# Tuning a nanobody against a carrier domain

The target is a carrier domain-containing protein from Rhodobacterales: MTPDNRIAELKKQTAEMLEISESDLEKVNMSDITGYDSMGKINVSLIIEELFEYEIDFDTLDSAEKFSDICNIIVAKG

The starting nanobody, numbered sequentially along its chain, is: QVQLQESGGGLVQAGGSLRLSCAASGRSISRYALGWFRQAPGKEREFVATIFRRPLTTYYTDSVKGRFTISRDNAKNTVYLQMNSLKPDDTAVYYCAAMRFILLRDKPGRIEVYWGQGTQVTVSS

This is the structural model for those sequences.
């Protein structure tokens, strides 16, 4: 899976897991998503690990305001 | 199939320590993130700690940071929770979990979770 395809897949799987649309996932602050609690963050981290073989640090994950910030962190790692 | 069995629970005085173990069988835990959760009487099960597989990132709920340490030994197929400076509020049944995300080709992916049966931890004042 190419890097662009992995980012698209992350968005798709994250939106489904958080039970919101991909459009809303791109627009909203992560802190405003009801399902993005401790368990939601664990689940997002599991998706990231599977797609990118990358273990995102939870303090870093918590600092991300937007979903695009999470994506930028993953890209900067690579 | 992963089967999980917790051990190491018991009664301890406040300020004391316990080490929980969770032995896995059926499959290697090396492909799983591992976690500890707990459930106090009359409350919902809550997250305690998670350890990921590579390079082994850990995460803790705020109330246990600095007191609890999660670790894993893939060769022994076991996850541990070292609990120090225990408080009465830590009284609960503690469950271990093995978790992974499964990406499916033509279907939405899913989180696969296996749970242990739990071990009682009781902290007296």
């Amino acid at each position: 899976m190419t890097p662009d395809n992995r980012i698209a897949e992350l968005k798709k799987q994250t939106a489904e897991m958080l039970e919101i649309s991909e459009s809303d996932l791109e627009k909203v602050n992560m802190s405003d998503i009801t399902g993005y609690d401790s368990m939601g963050k664990i689940n997002v981290s599991l998706i990231i690990e599977e797609l990118f073989e990358y273990e995102i640090d939870f303090d870093t994950l918590d600092s991300a305001e937007k979903f695009s910030d999470i994506c930028n962190i993953i890209v900067a790692k690579g | 199939q992963v089967q999980l069995q917790e051990s190491g629970g018991g009664l301890v005085q406040a300020g004391g320590s316990l080490r929980l173990s969770c032995a896995a069988s059926g499959r290697s835990i090396s492909r799983y993130a591992l976690g500890w959760f707990r459930q106090a009487p009359g409350k919902e099960r809550e997250f305690v700690a998670t350890i990921f597989r590579r390079p082994l990132t850990t995460y803790y709920t705020d109330s246990v940071k600095g007191r609890f340490t999660i670790s894993r030994d893939n060769a022994k197929n076991t996850v541990y929770l070292q609990m120090n400076s225990l408080k009465p509020d830590d009284t609960a049944v503690y469950y271990c979990a093995a978790m992974r995300f499964i990406l499916l080709r033509d279907k939405p992916g899913r989180i696969e979770v296996y749970w242990g049966q739990g071990t009682q931890v009781t902290v007296s004042s």

All structures and outcomes here are computed rather than measured, so the binding effects may be mistaken.

## 1. R54→K and I111→T

The binder's R54, in CDR2, forms a salt bridge with target E53, while I111, in CDR3, rests against target N43 and L46. What happens with lysine and threonine in their places?

The variant ties with the starting sequence in silico, which remains the working design. K54 loses the bridge, and T111 trades packing for a hydrogen bond to N43. Losses and gains may cancel.

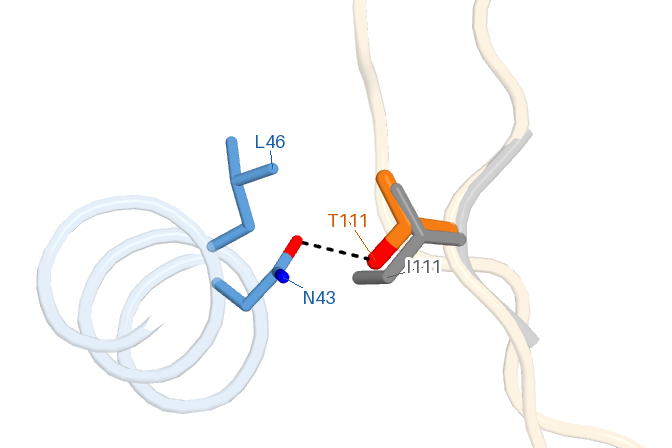
I111→T beside target N43 and L46, with the old side chain gray, the new one orange and target residues blue. Only one of the repeated predictions is pictured each time, with dashes for its possible hydrogen bonds; the description keeps to bonds found in a majority of the models.

## 2. L56→V and P108→L

In CDR2, L56 makes a backbone hydrogen bond with target E55; in CDR3, P108 touches target E16. How do valine and leucine compare?

They underperform in silico and are dropped. L108 additionally reaches target K12, but V56 and its neighbor T57 lose their hydrogen bonds to E55, a plausible cost.

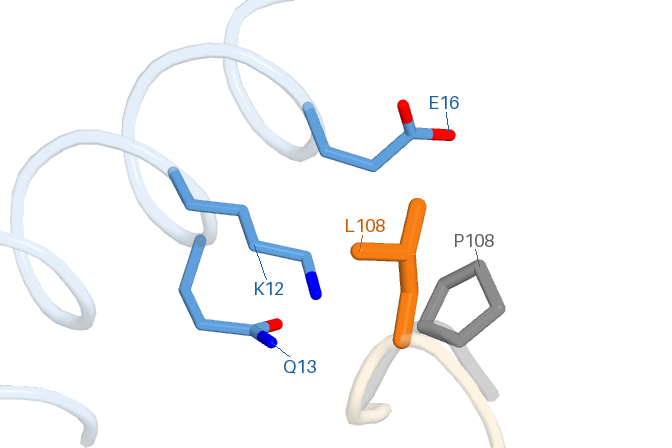
P108→L near target K12, Q13 and E16.

## 3. F52→M and P55→A

CDR2's F52 lies against target S45, L46 and E55, and P55 also meets E55. What comes of replacing both rings?

This variant outperforms the start in silico and becomes the working design. M52 keeps the old contacts and adds target E49, while A55 only grazes E55. Flexible methionine may fit this helix better, though either mutation could be responsible.

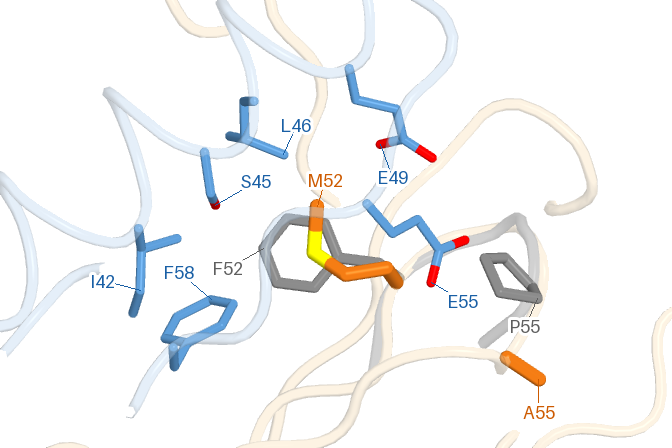
F52→M and P55→A with target I42, S45, L46, E49, E55 and F58.

## 4. A55→N and L56→G

The binder's A55 skims target E55, whereas L56 leans on it and makes a backbone hydrogen bond. Do asparagine and glycine suit this turn?

The pair outperforms the working design in silico and is carried forward. Both residues form backbone hydrogen bonds with E55, and binder R54 gains a salt bridge to target E49. Glycine permits unusual backbone angles, which may let the loop settle.

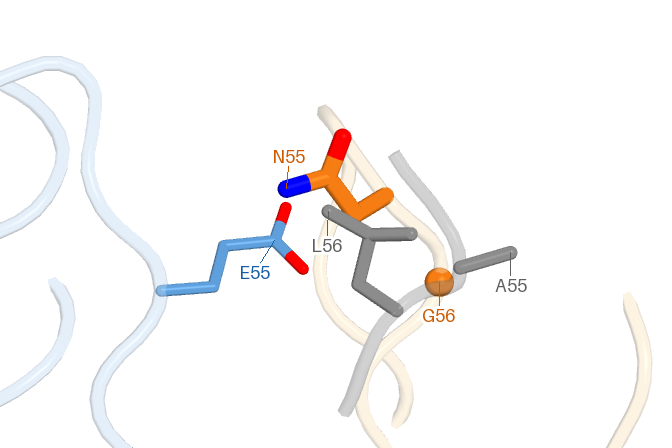
A55→N and L56→G beside target E55.

## 5. F101→L and K107→Q

In CDR3, F101 nestles among target Q13, L46, I47 and E50, while K107 brushes Q13. What do leucine and glutamine do here?

In silico, they underperform, so neither stays. L101 no longer reaches Q13, and Q107 has no lasting target contact. Leucine may be too small to span the site.

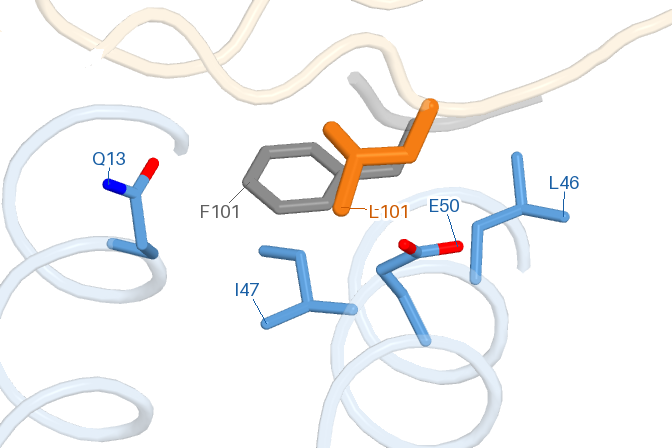
F101→L among target Q13, L46, I47 and E50.

## 6. M52→R and N55→R

The binder's M52 covers target S45, L46, E49 and E55, and N55 sits against E55. How does this acidic surface receive more arginine?

The variant underperforms in silico and is set aside. R52 hydrogen-bonds to the backbone of target E55 and I56 but leaves S45, L46 and E49. Neither arginine forms a salt bridge, so the added charge may not repay the lost packing.

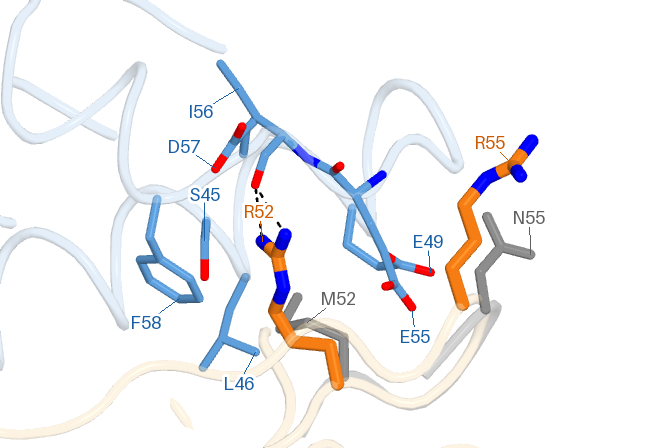
M52→R and N55→R with target S45, L46, E49, E55, I56, D57 and F58.

## 7. T57→P and F101→Y

CDR2's T57 hydrogen-bonds to target E55, and CDR3's F101 sits among target Q13, L46, I47 and E50. What follows from proline and tyrosine?

The result underperforms badly in silico and is discarded. Proline, which lacks both a backbone NH and a hydroxyl, loses the bonds to E55. Y101 gains a hydrogen bond to Q13, but its hydroxyl may be costly to bury.

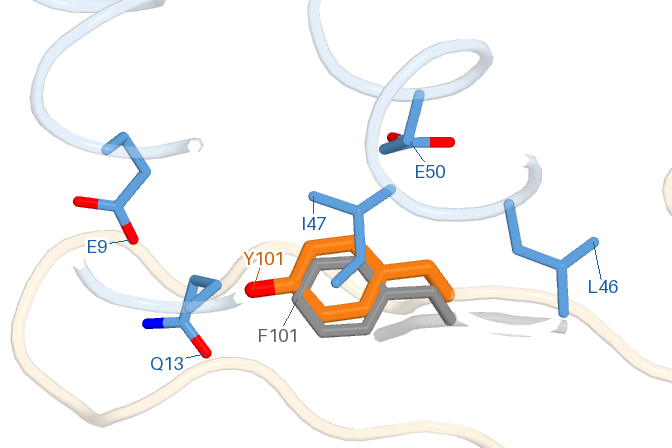
F101→Y with target E9, Q13, L46, I47 and E50.

## 8. F101→L and P108→D

The binder's F101 reaches from target L46 across to Q13, and P108 lies against target E16. How does leucine fare when paired with aspartate?

This combination underperforms by a wide margin in silico and is dropped. L101 again misses Q13. D108 forms a salt bridge with target K12 but sits near the like charge of E16. Repulsion, or losing proline's rigidity, may explain a steeper fall than in variant 5.

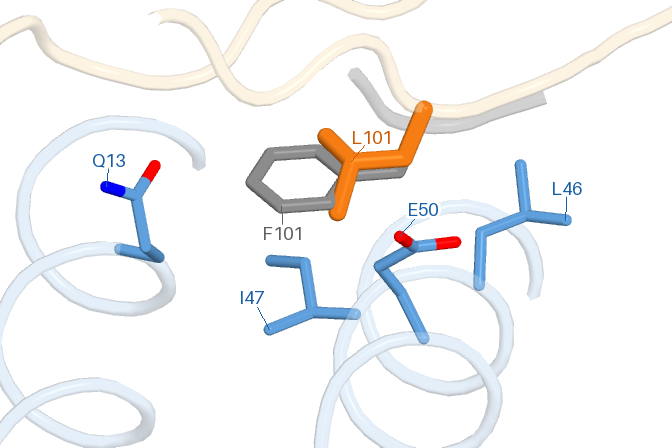
F101→L beside target Q13, L46, I47 and E50.

## 9. G109→H

CDR3's G109 makes a backbone hydrogen bond with target Q13. What if it gains a side chain?

Histidine underperforms glycine in silico, so G109 stays. H109 touches and hydrogen-bonds to Q13, but binder L103 loses target E9 and Q13. The added bulk probably displaces that part of the loop.

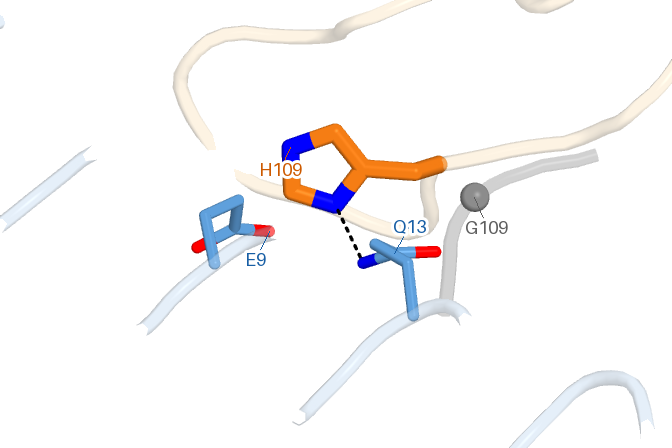
G109→H near target E9 and Q13.

## 10. R53→S and Y59→V

In CDR2, R53 forms a salt bridge with target E49, and Y59 rests on target F58. What is the effect of shrinking both?

The variant underperforms in silico and is not kept. V59 still meets F58, but S53 gives up E49 and scarcely reaches target E55. The missing charge pair is a likely cause.

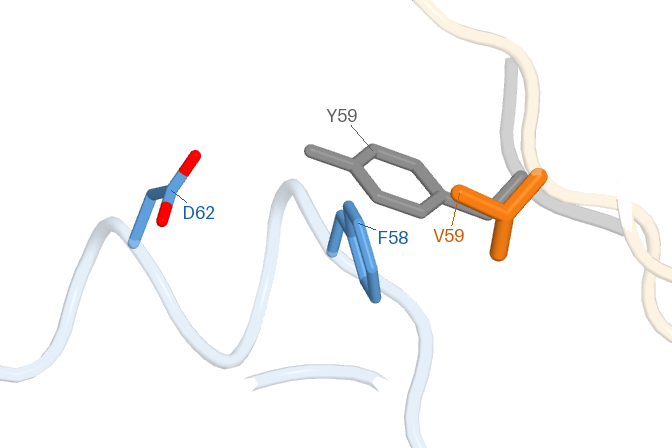
Y59→V near target F58 and D62.

## 11. N55→Y

The binder's N55 lies against target E55 and makes a backbone hydrogen bond with it. Does an aromatic ring change things?

Tyrosine performs about as well in silico, and N55 stays. Y55 preserves both interactions, suggesting that this position has room and depends mostly on its backbone.

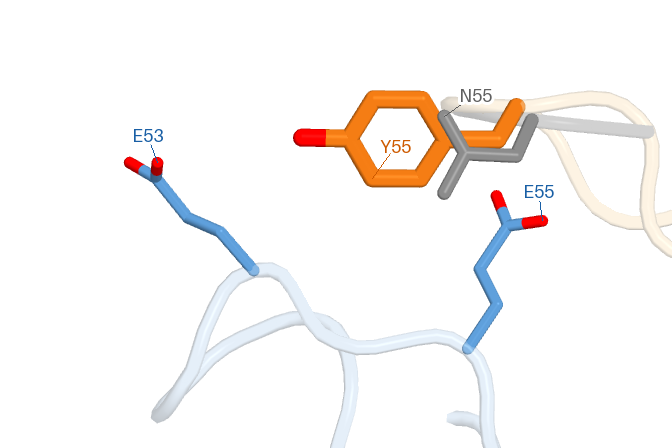
N55→Y beside target E53 and E55.

## 12. T57→S and F101→Y

The binder's T57 hydrogen-bonds to target E55, while F101 contacts target Q13, L46, I47 and E50. How does tyrosine do with serine as its partner?

The pair severely underperforms in silico and is discarded. S57 keeps the bonds to E55, and Y101 again bonds to Q13. Suspicion falls on the tyrosine shared with variant 7, perhaps for crowding a hydroxyl into a snug site, although it is never tested alone.

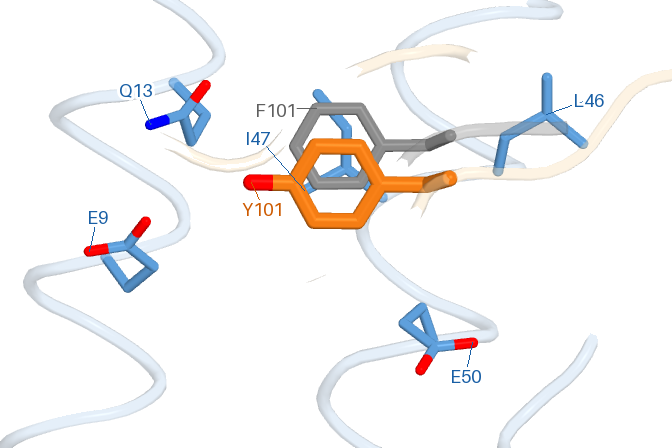
F101→Y among target E9, Q13, L46, I47 and E50.

## 13. M52→F and N55→G

The binder's M52 spans target S45, L46, E49 and E55, and N55 makes a backbone hydrogen bond with E55. What do phenylalanine and glycine bring?

They underperform in silico, leaving the working design unchanged. F52 misses E49, binder R54 loses its bridge to E49, and G55 and G56 lack backbone bonds to E55. The stiffer ring may fit less well, or adjacent glycines may loosen the turn.

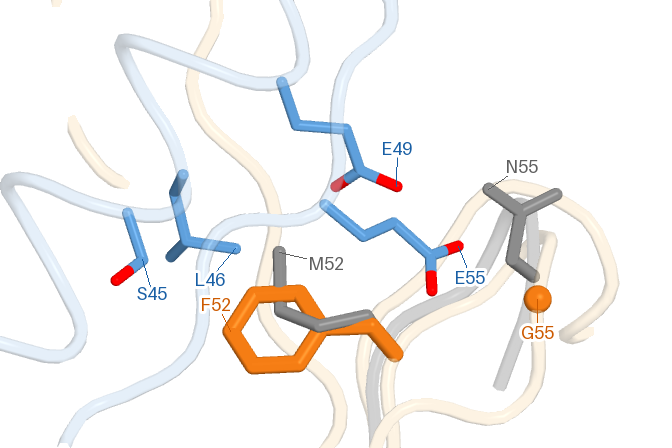
M52→F and N55→G with target S45, L46, E49 and E55.

## 14. L103→G and I111→P

In CDR3, L103 touches target E9, Q13 and L51, while I111 meets target N43. How does the loop respond to glycine and proline?

In silico, the variant underperforms and is dropped. P111 keeps N43, but G103 retains only a faint contact with Q13. Binder L104 moves against target E50 and L51, apparently without making up for the lost packing.

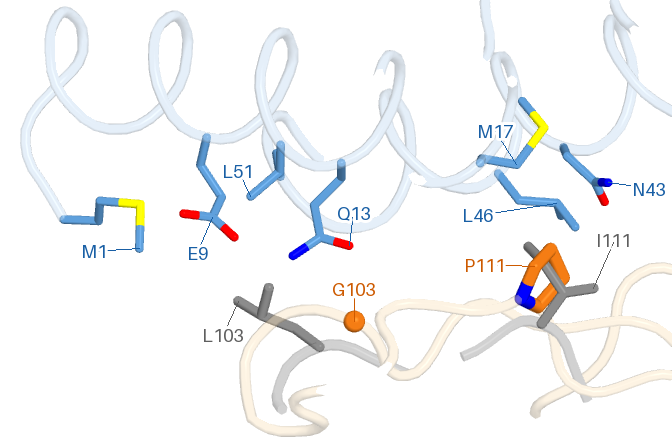
L103→G and I111→P with target M1, E9, Q13, M17, N43, L46 and L51.

## 15. R53→M

The binder's R53 lies along target E49 and pairs with its charge. What happens with a long but neutral side chain?

Methionine underperforms in silico, so arginine remains. M53 loses E49, and binder G56 and T57 lose their backbone bonds to target E55. Together with variant 10, this suggests that the salt bridge helps anchor CDR2.

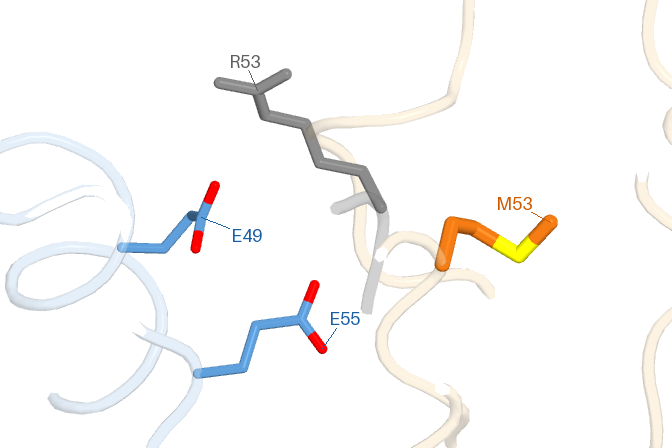
R53→M near target E49 and E55.

## 16. R54→H

The binder's R54 forms a salt bridge with target E49 and touches target E53 and E55. How does histidine compare?

It underperforms in silico and is not adopted. H54 touches all these glutamates but makes no salt bridge, being shorter and mostly neutral. Since lysine was tolerated in variant 1 without a bridge, positive charge itself may be what counts.

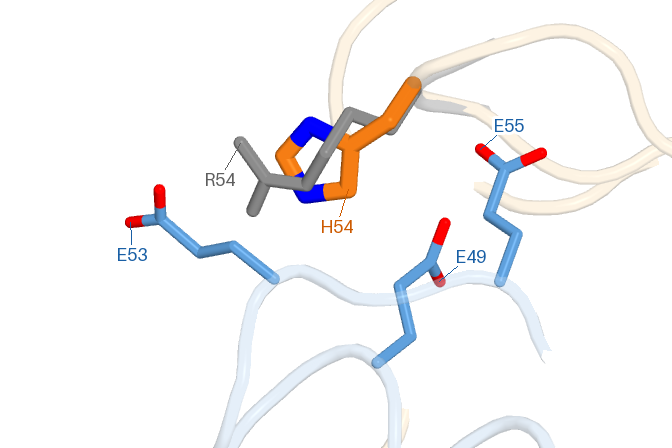
R54→H beside target E49, E53 and E55.

## 17. N55→A

The binder's N55 has both packing and a backbone hydrogen bond with target E55. What does returning to alanine do?

The variant is roughly level with the working design in silico, so N55 stays. A55 loses the packing but keeps the bond. This points to L56→G as the main source of the gain in variant 4.

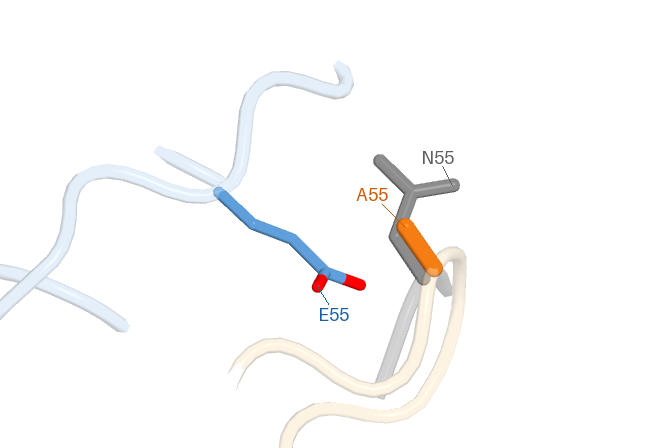
N55→A beside target E55.

## 18. Y59→M

CDR2's Y59 leans on target F58. What happens when a flexible chain replaces its ring?

Methionine outperforms tyrosine in silico and joins the working design. M59 keeps F58 and adds target D57, while binder T57 reaches D57 and framework F47 shifts from target S38 to F58. The slimmer side chain may let these neighbors close in.

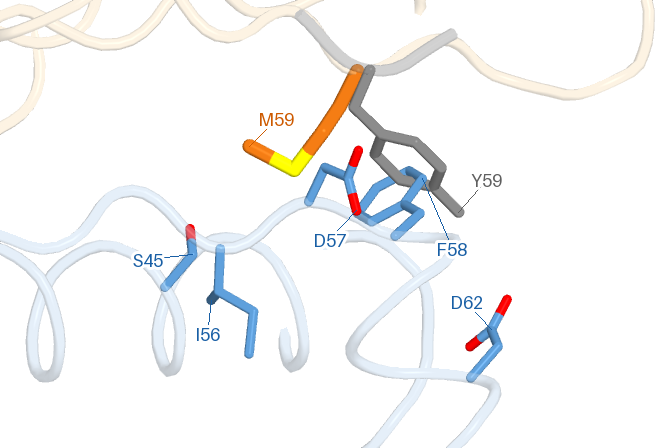
Y59→M with target S45, I56, D57, F58 and D62.

## What this target wants

The best design carries F52→M, P55→N, L56→G and Y59→M, and far outperforms the start in silico: QVQLQESGGGLVQAGGSLRLSCAASGRSISRYALGWFRQAPGKEREFVATIMRRNGTTMYTDSVKGRFTISRDNAKNTVYLQMNSLKPDDTAVYYCAAMRFILLRDKPGRIEVYWGQGTQVTVSS

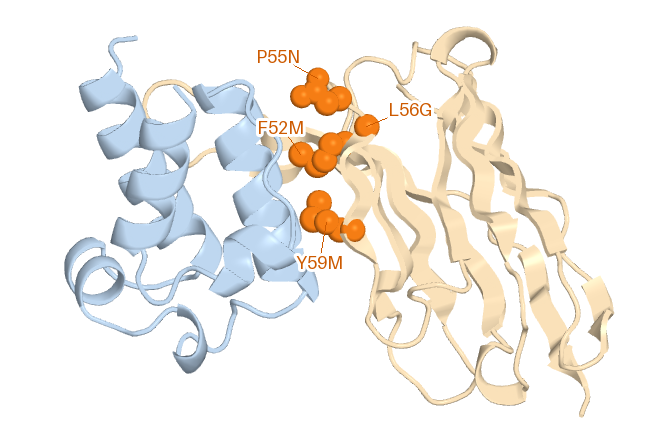
The final complex, with the target pale blue, the binder pale orange and side chains that differ from the start as orange spheres.

The predictions favor a CDR2 that wraps around target E55 with backbone hydrogen bonds, using glycine at binder position 56 and retaining T57. Position 55 accepts asparagine, alanine or tyrosine. Arginine at 53 and positive charge at 54 suit target E49 and E53, while methionines at 52 and 59 fit against target L46 and F58 respectively. Framework F37 and F47, never varied, cover target M39, I42 and F58.

In CDR3, the predictions favor keeping F101 among target Q13, L46, I47 and E50, L103 against E9 and Q13, P108 beside E16, and a small G109 next to Q13. They argue against neutralizing binder positions 53 or 54 and against bulk at 109. More tentatively, because these mutations came in pairs, they also disfavor arginine at 52, proline at 57, leucine or tyrosine at 101, glycine at 103 and an acid at 108.